Biochemist: The target is the transcription regulator PadR N-terminal domain-containing protein from Synergistaceae: MRSNNMKKCACRGSFLERFIQPSILLLLNEEPMHGFSILKRLYKSDIMDYSSIDPTGLYRTLKKMEEAGLLASRLETENPLQTKRIYEITQEGRICLVFWKSTLLDYMAKIERLANAIPDKIEDGM

The starting design is a 74-residue minibinder: NSGPLSPAQERLLVQHDEEMEQILADSDAELANPGLSKEQKKQIRQRPSDEMTQLFKAHLERHEQLGEEAAAAQ

Backbone model:
Amino acid sequence: MRSNNMKKCACRGSFLERFIQPSILLLLNEEPMHGFSILKRLYKSDIMDYSSIDPTGLYRTLKKMEEAGLLASRLETENPLQTKRIYEITQEGRICLVFWKSTLLDYMAKIERLANAIPDKIEDGM
Amino acid sequence: NSGPLSPAQERLLVQHDEEMEQILADSDAELANPGLSKEQKKQIRQRPSDEMTQLFKAHLERHEQLGEEAAAAQ
């Protein structure tokens, strides 16, 4: 019998969206891309499971990262019916990406320590 | 997964990004109303998620189909 406690508990949640920024930077360090291409590459990523990615969050994150100077975008228009927005990583974005490696390794160590402190099961009367 | 896009795929990329940006712009315009309750703001913020997810999946399927059609024509 499934309990409503699991619906209210964060233990079934995902925090993969906390790592969406370094994932975006990694993709754009490879080549400039349209928003759709970024979304597609994340959705199909082998590195992180973004198969349930929220496109709203991606497009809002791209805007925030551009405002922070980590990305730049340009508009290319070949005719009035077609305006292409292409994102590219900036020098500041590449520096940020390198710092993300250290940050992610530090997160791994802290998460492992926390997981190791949790007992495998809870015993009555202890 | 990498490779040059066909002209039809490039048009789809532009259409996709324009539609997504419009959905978010409409949501932002609705949120600018100072008379909204906390619950109304929550609902307006959540509405784009379902619509954009459906559009992305439809556009992704079409994009892959167009890529297969272009490859078959080579």

How does it sit?

Structural biologist: The complexes are computed models, so structures and binding outcomes alike are predictions, not measurements. The binder's first helix runs from target His34 and Lys84 past Tyr59 to Arg60. Its second lies along target Pro55, Phe36, Lys40, Tyr43 and Lys44. Each candidate makes substitutions in the best binder so far, the baseline, and only improvements carry forward.

Biochemist: If the binder carried Leu24 to Ala, Arg45 to Asp and His59 to Trp, would binding get stronger?

Structural biologist: No, it is predicted to weaken instead. Binder Leu24 originally rests against target Arg60, while the other two only graze the target. Alanine may give up that packing, but this candidate has no reliable pose to show it.

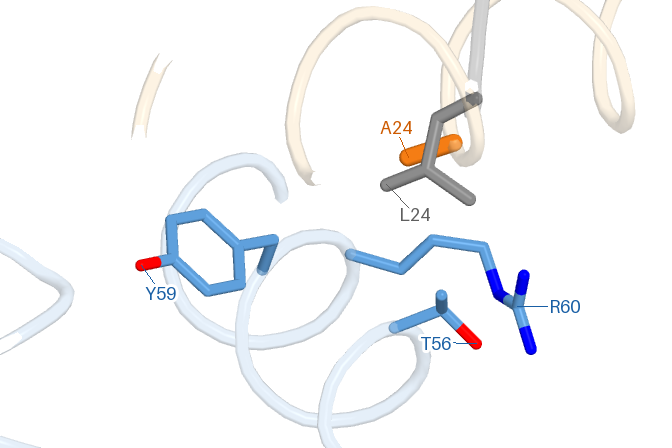
Leu24 to Ala, with the old side chain gray, the new one orange, and target Thr56, Tyr59 and Arg60 blue. Here and below, any dashes link polar atoms that lie close in one sampled model; only those that persist from model to model count as bonds in the text.

Biochemist: Does His59 to Lys with His63 to Phe sacrifice binding strength?

Structural biologist: No, predicted strength improves, making this the baseline. Binder Phe63 lies against target Phe36 and Lys40, as the histidine did, and Lys59 stays peripheral. Binder His16 also gains packing against target Tyr59. A less polar side chain may suit the Phe36 patch, but neither substitution is tested alone.

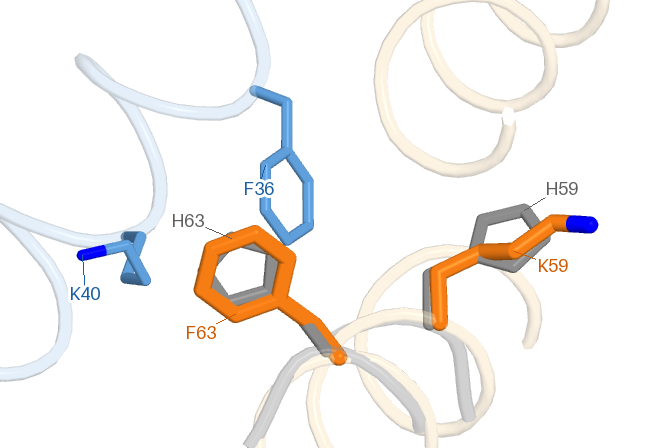
His63 to Phe and His59 to Lys, with target Phe36 and Lys40.

Biochemist: What is your best estimate for Leu13 to Ala, Glu18 to Gln, Lys59 to Tyr and Glu68 to Arg?

Structural biologist: They strengthen binding, by this estimate, and all carry forward. Binder Ala13 still meets target His34 and Phe36, and Gln18 settles against target Gln82, which the glutamate only brushed. Binder Glu10 gains a hydrogen bond to target His34, perhaps because alanine leaves room. The binder's Tyr59 and Arg68 make little or no contact.

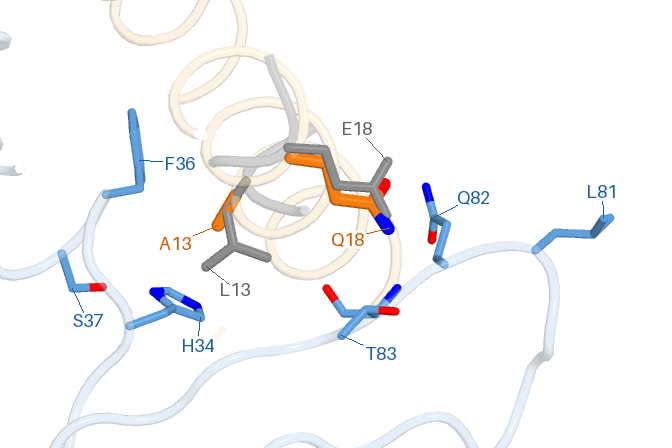
Leu13 to Ala and Glu18 to Gln, with target His34, Phe36 and Gln82.

Biochemist: Would binding get stronger with Leu5 to Phe, Phe56 to His and Leu60 to Asp?

Structural biologist: No, the model has it weakening. Binder Phe5 reaches target His34 and Phe36, but His56 loses target Lys40. Binder Asp60 trades leucine's packing against target Lys40, Tyr43 and Lys44 for a salt bridge to Lys40. The charge pair may be a poor replacement for that nonpolar cover.

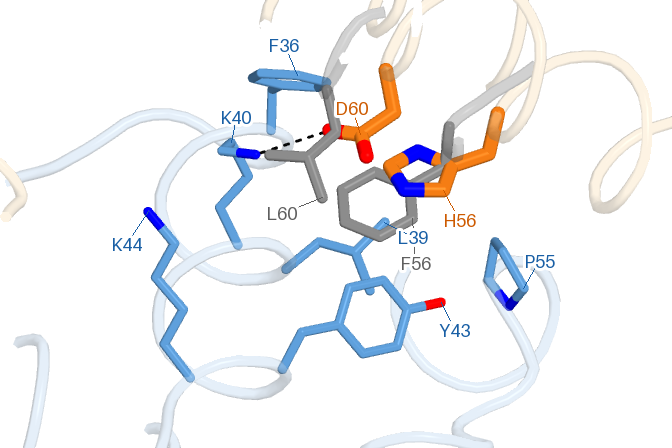
Phe56 to His and Leu60 to Asp, with target Phe36, Leu39, Lys40, Tyr43 and Lys44.

Biochemist: Do Asp17 to Gln, Gln18 to Arg and Phe56 to His sacrifice strength?

Structural biologist: Yes, a great deal of predicted strength. In the baseline, binder Asp17 hydrogen-bonds to target Tyr59 and the backbone of Gly35 and Phe36. A short carboxylate suits the exposed amides at the start of a helix, so longer, neutral glutamine may fit badly. The candidate cannot be placed with confidence, leaving the cause uncertain.

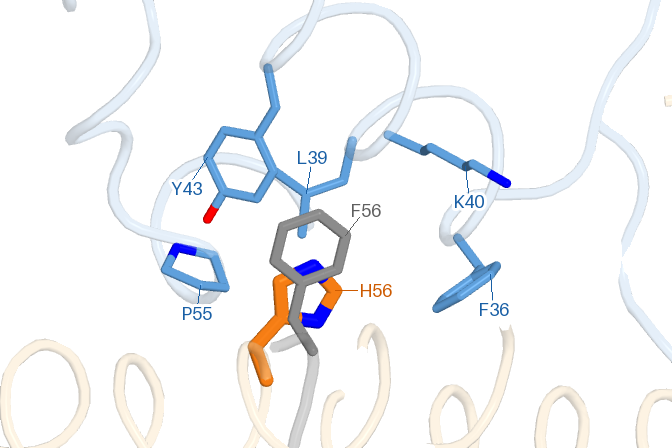
Phe56 to His, with target Phe36, Leu39, Lys40 and Tyr43.

Biochemist: Would you expect Asn1 to Lys, Glu21 to Trp, Ser27 to Gln and Glu64 to Tyr to strengthen, weaken or preserve binding?

Structural biologist: Weaken it, by this estimate. Binder Glu21 and Glu64 give up their salt bridges to target Arg85 and Lys44, respectively. Binder Trp21 leans on target Tyr59 and Asp28 gains a bridge to target Arg60, apparently too little to compensate.

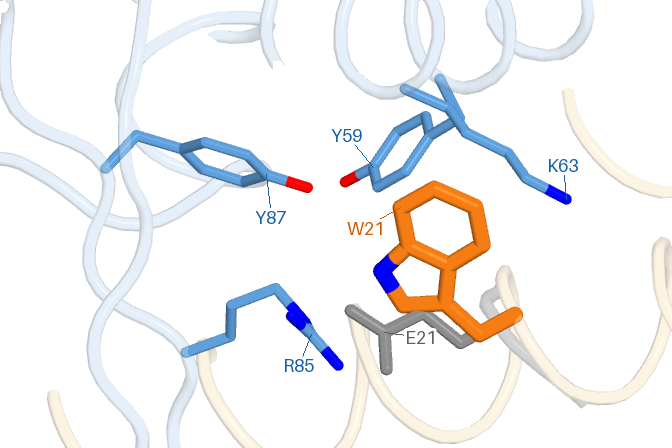
Glu21 to Trp, with target Tyr59, Lys63, Arg85 and Tyr87.

Biochemist: If the binder carried Ser27 to Gln, Pro48 to Ala and Met52 to Ala, would it bind more strongly?

Structural biologist: Yes, it is predicted to, and this becomes the baseline. Binder Ala52 keeps target Pro55 but releases Thr56 and Tyr59, while binder Met20 gains target Pro55 and Leu24 gains target Thr56. Binder Gln27 retains serine's hydrogen bond to target Arg60, which also pairs with binder Asp28. The smaller Ala52 may let the first helix settle closer, and removing proline may steady the second, though these effects cannot be separated.

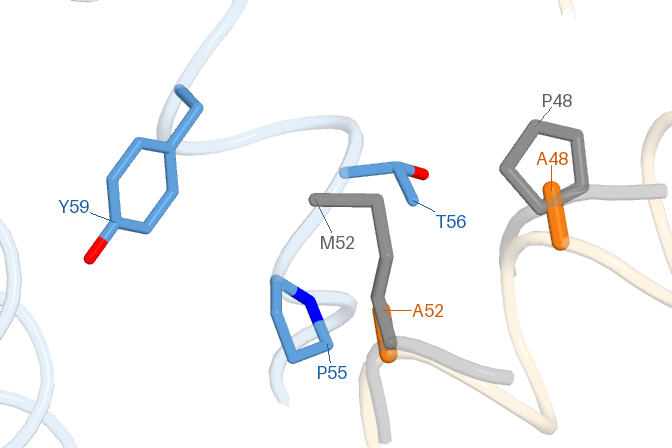
Met52 to Ala and Pro48 to Ala, with target Pro55, Thr56 and Tyr59.

Biochemist: Do Leu5 to Asp, Ala13 to Gly, Val14 to Leu and Leu24 to Ile cost any strength?

Structural biologist: No, computed strength is about the same, so the baseline stays. Binder Gly13 largely lets go of target His34 and Phe36, while Leu14 picks up His34, possibly compensating. Binder Ile24 keeps target Thr56 and exchanges target Arg60 for Tyr59.

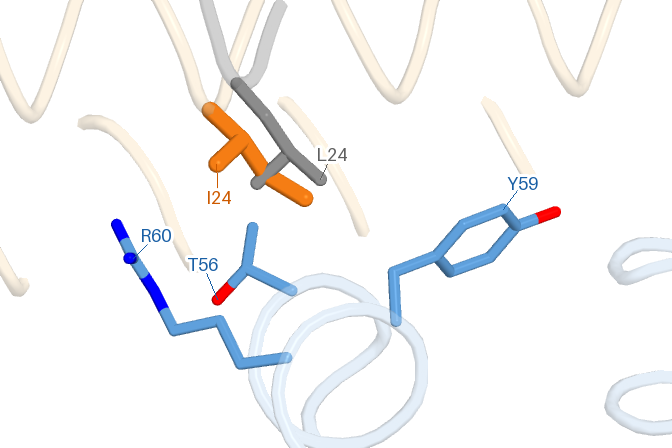
Leu24 to Ile, with target Thr56, Tyr59 and Arg60.

Biochemist: What is your estimate for Gly3 to Tyr, His16 to Trp and Leu60 to Asp?

Structural biologist: Binding weakens, by this estimate. Binder Trp16 extends to target Leu39 and Pro55, while Tyr3 finds no lasting partner. Binder Asp60 again bridges to target Lys40 at the expense of leucine's broad packing, which makes it the likeliest liability.

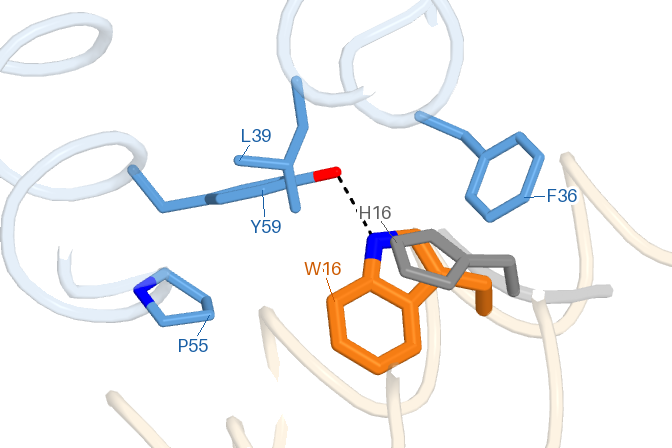
His16 to Trp, with target Phe36, Leu39, Pro55 and Tyr59.

Biochemist: Would Ser49 to Glu with Phe63 to Gln make binding stronger?

Structural biologist: No, predicted binding stays about the same, and neither is kept. Binder Glu49 replaces a hydrogen bond to target Asp54 with packing that brings like charges together. Binder Gln63 still touches target Phe36 and hydrogen-bonds to target Lys40, so an aromatic ring seems optional there.

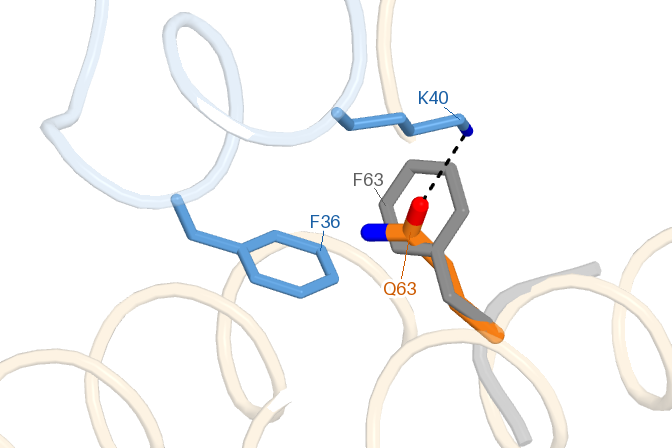
Phe63 to Gln, with target Phe36 and Lys40.

Biochemist: Do Asn1 to His, Gln22 to Arg, Ala52 to Met and Phe56 to His sacrifice strength?

Structural biologist: Yes, the predicted loss is large. Binder His56 hydrogen-bonds to target Tyr43 but leaves target Phe36 and Lys40. Binder Met52 reaches target Thr56 and Tyr59, while both it and binder Met20 lose target Pro55. The other two substitutions make no steady contact, so disturbed central packing is the likely cause.

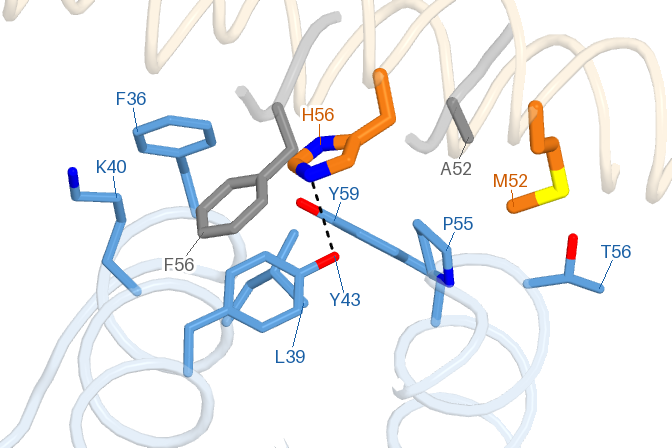
Phe56 to His and Ala52 to Met, with target Phe36, Tyr43, Pro55, Thr56 and Tyr59.

Biochemist: How would you estimate Gln18 to Arg, Phe56 to His, Leu60 to Lys and Arg62 to Glu affect binding?

Structural biologist: They weaken it, by this estimate. Binder His56 keeps phenylalanine's neighbours, but Lys60 withdraws from target Lys40, Tyr43 and Lys44, plausibly repelled by the lysines. Binder Arg18 loses glutamine's hydrogen bond to the backbone of target Leu81, and the bridge from binder Glu64 to target Lys44 disappears.

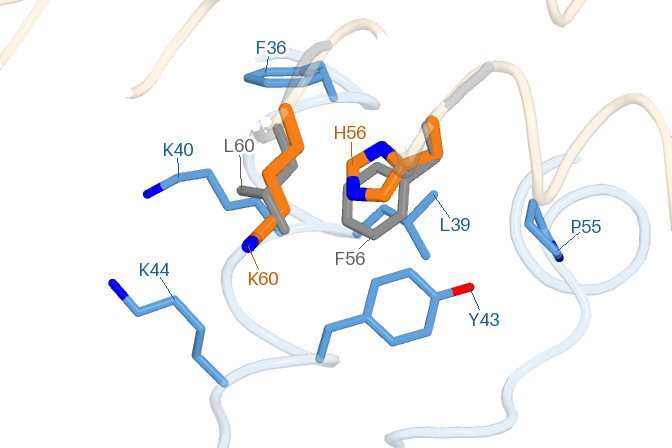
Phe56 to His and Leu60 to Lys, with target Phe36, Lys40, Tyr43 and Lys44.

Biochemist: If the binder carried Asp17 to Gly and Phe56 to His, would binding get stronger?

Structural biologist: No, it is expected to weaken sharply. Glycine has no side chain to replace aspartate's hydrogen bonds to target Gly35, Phe36 and Tyr59. Binder His56 loses target Lys40, and Leu60 slips off target Tyr43. Both helices seem to lose their hold at once.

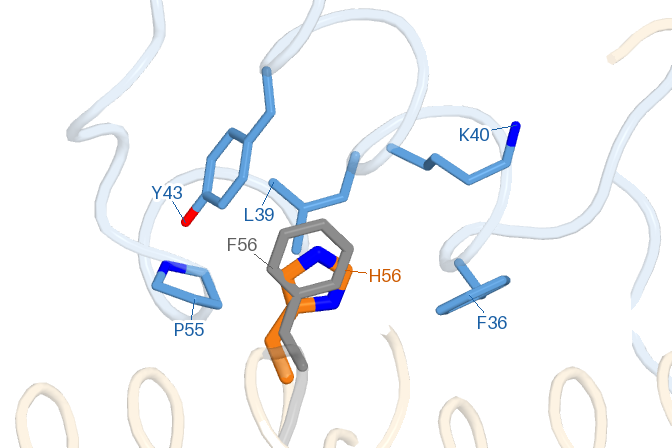
Phe56 to His, with target Phe36, Leu39, Lys40 and Tyr43.

Biochemist: Is strength sacrificed with Asn1 to Gly, Leu24 to Phe, Asp28 to Leu and Phe63 to Ala?

Structural biologist: Yes, modelled strength falls steeply. Binder Leu28 cannot keep the salt bridge to target Arg60, and Ala63 no longer reaches target Phe36 or Lys40. Bulky Phe24 lies against target Tyr59, Arg60 and Lys63. Perhaps through these changes together, the binder shifts, breaking the bridge from its Glu10 to target Lys84 and bringing its Arg45 near the like-charged Arg60.

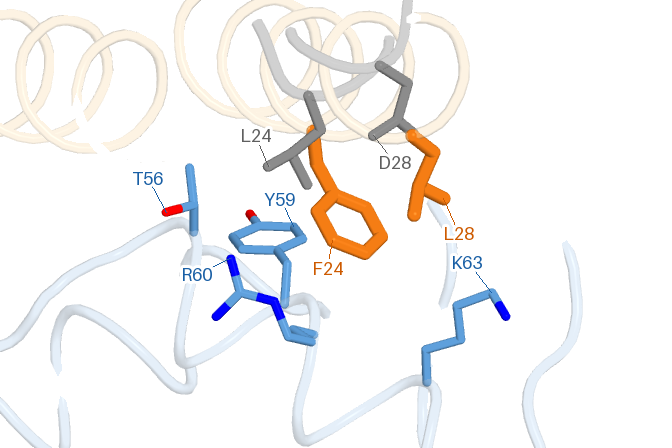
Leu24 to Phe and Asp28 to Leu, with target Thr56, Tyr59, Arg60 and Lys63.

Biochemist: Do you estimate that Glu10 to Arg, Gln18 to Phe and Phe56 to Arg strengthen, weaken or preserve binding?

Structural biologist: They weaken it greatly, by this estimate. No trustworthy pose emerges, so any explanation rests on the baseline. Binder Arg10 would face target Lys84 with the same charge, Phe18 could not hydrogen-bond to target Leu81, and Arg56 would put a charge into a largely nonpolar patch.

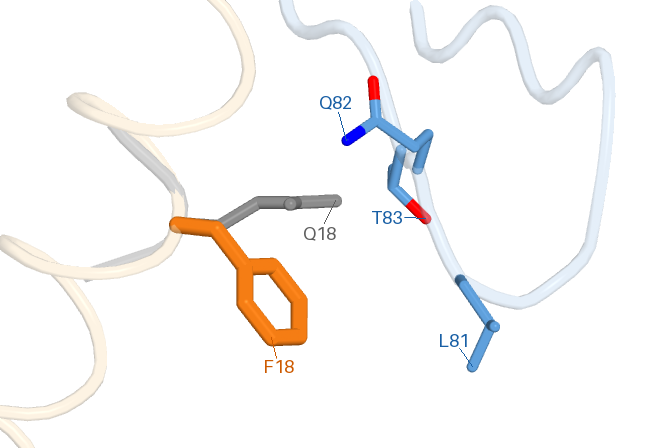
Gln18 to Phe, laid onto the earlier design's pose, with target Leu81, Gln82 and Thr83.

Biochemist: Would binding get stronger with Leu5 to Val, Asp28 to Pro, Tyr59 to Gln and Glu64 to Ile?

Structural biologist: No, the prediction is weaker binding. Binder Pro28 and Ile64 forfeit the salt bridges to target Arg60 and Lys44, and proline may also distort the first helix. Binder positions 5 and 59 have little contact before or after, so they probably matter less.

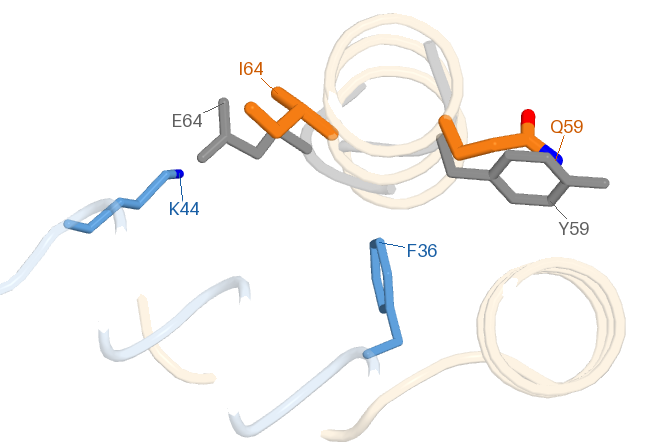
Glu64 to Ile and Tyr59 to Gln, with target Phe36 and Lys44.

Biochemist: Do Ala52 to Met, Tyr59 to Phe and Leu60 to Ala sacrifice strength?

Structural biologist: Yes, computed strength drops. Binder Ala60 falls short of target Lys40, Tyr43 and Lys44, and Phe59 remains marginal. Binder Met52 regains target Thr56 and Tyr59, but Met20 again loses target Pro55. Either lost cover at binder position 60 or crowding at 52 could contribute.

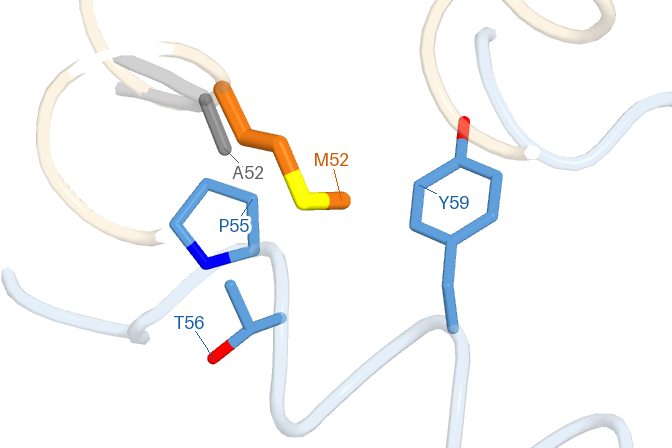
Ala52 to Met, with target Pro55, Thr56 and Tyr59.

Biochemist: What is your best estimate for Gln27 to Met, Ser49 to Gln and Phe63 to Val?

Structural biologist: They preserve binding, by this estimate, and the baseline stands. Binder Met27 and Gln49 lose the hydrogen bonds to target Arg60 and Asp54, though Gln49 still touches Asp54. Binder Val63 keeps only target Phe36. The contacts do not explain why these losses cost so little.

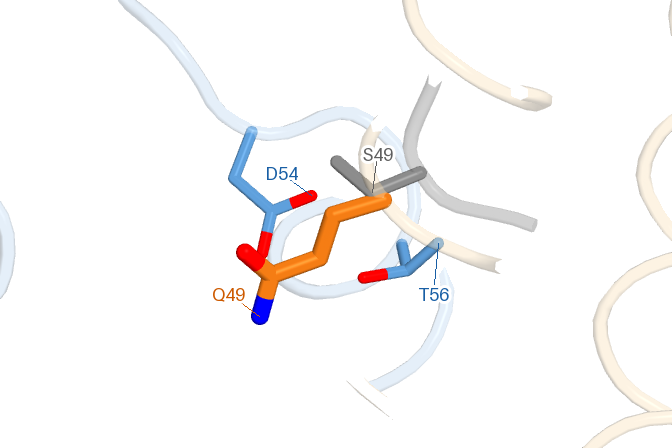
Ser49 to Gln, with target Asp54 and Thr56.

Biochemist: Which design is best overall?

Structural biologist: The seventh candidate: NSGPLSPAQERLAVQHDQEMEQILADQDAELANPGLSKEQKKQIRQRASDEATQLFKAYLERFEQLGREAAAAQ

It carries Leu13 to Ala, Glu18 to Gln, Ser27 to Gln, Pro48 to Ala, Met52 to Ala, His59 to Tyr, His63 to Phe and Glu68 to Arg. Its predicted binding is far better than the starting design's, with a confidently modelled interface.

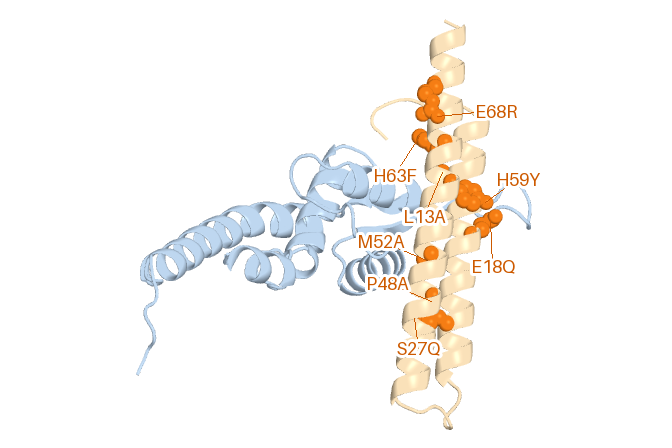
The final complex, with the target pale blue, the binder pale orange and side chains that differ from the start as orange spheres.

Biochemist: So what does this target want from a binder?

Structural biologist: The substitutions come in groups, so individual roles are inferred. The predictions favor large nonpolar side chains, binder Phe56 and Leu60, over the target helix spanning Phe36 to Lys44. They favor binder Asp17 against the backbone at that helix's start, and acidic Glu10, Asp28 and Glu64 facing target Lys84, Arg60 and Lys44, respectively.

They also favor small binder Ala52 beside target Pro55, leucine or isoleucine at binder position 24, and Gln18 to hydrogen-bond with target Leu81. Binder position 63 accepts phenylalanine, glutamine or valine, all reaching target Phe36, while positions 27 and 49 tolerate change.

The binder changes they argue against are histidine or arginine at 56, a charge or alanine at 60, replacing Asp17, and removing the acids that pair with the target's basic residues.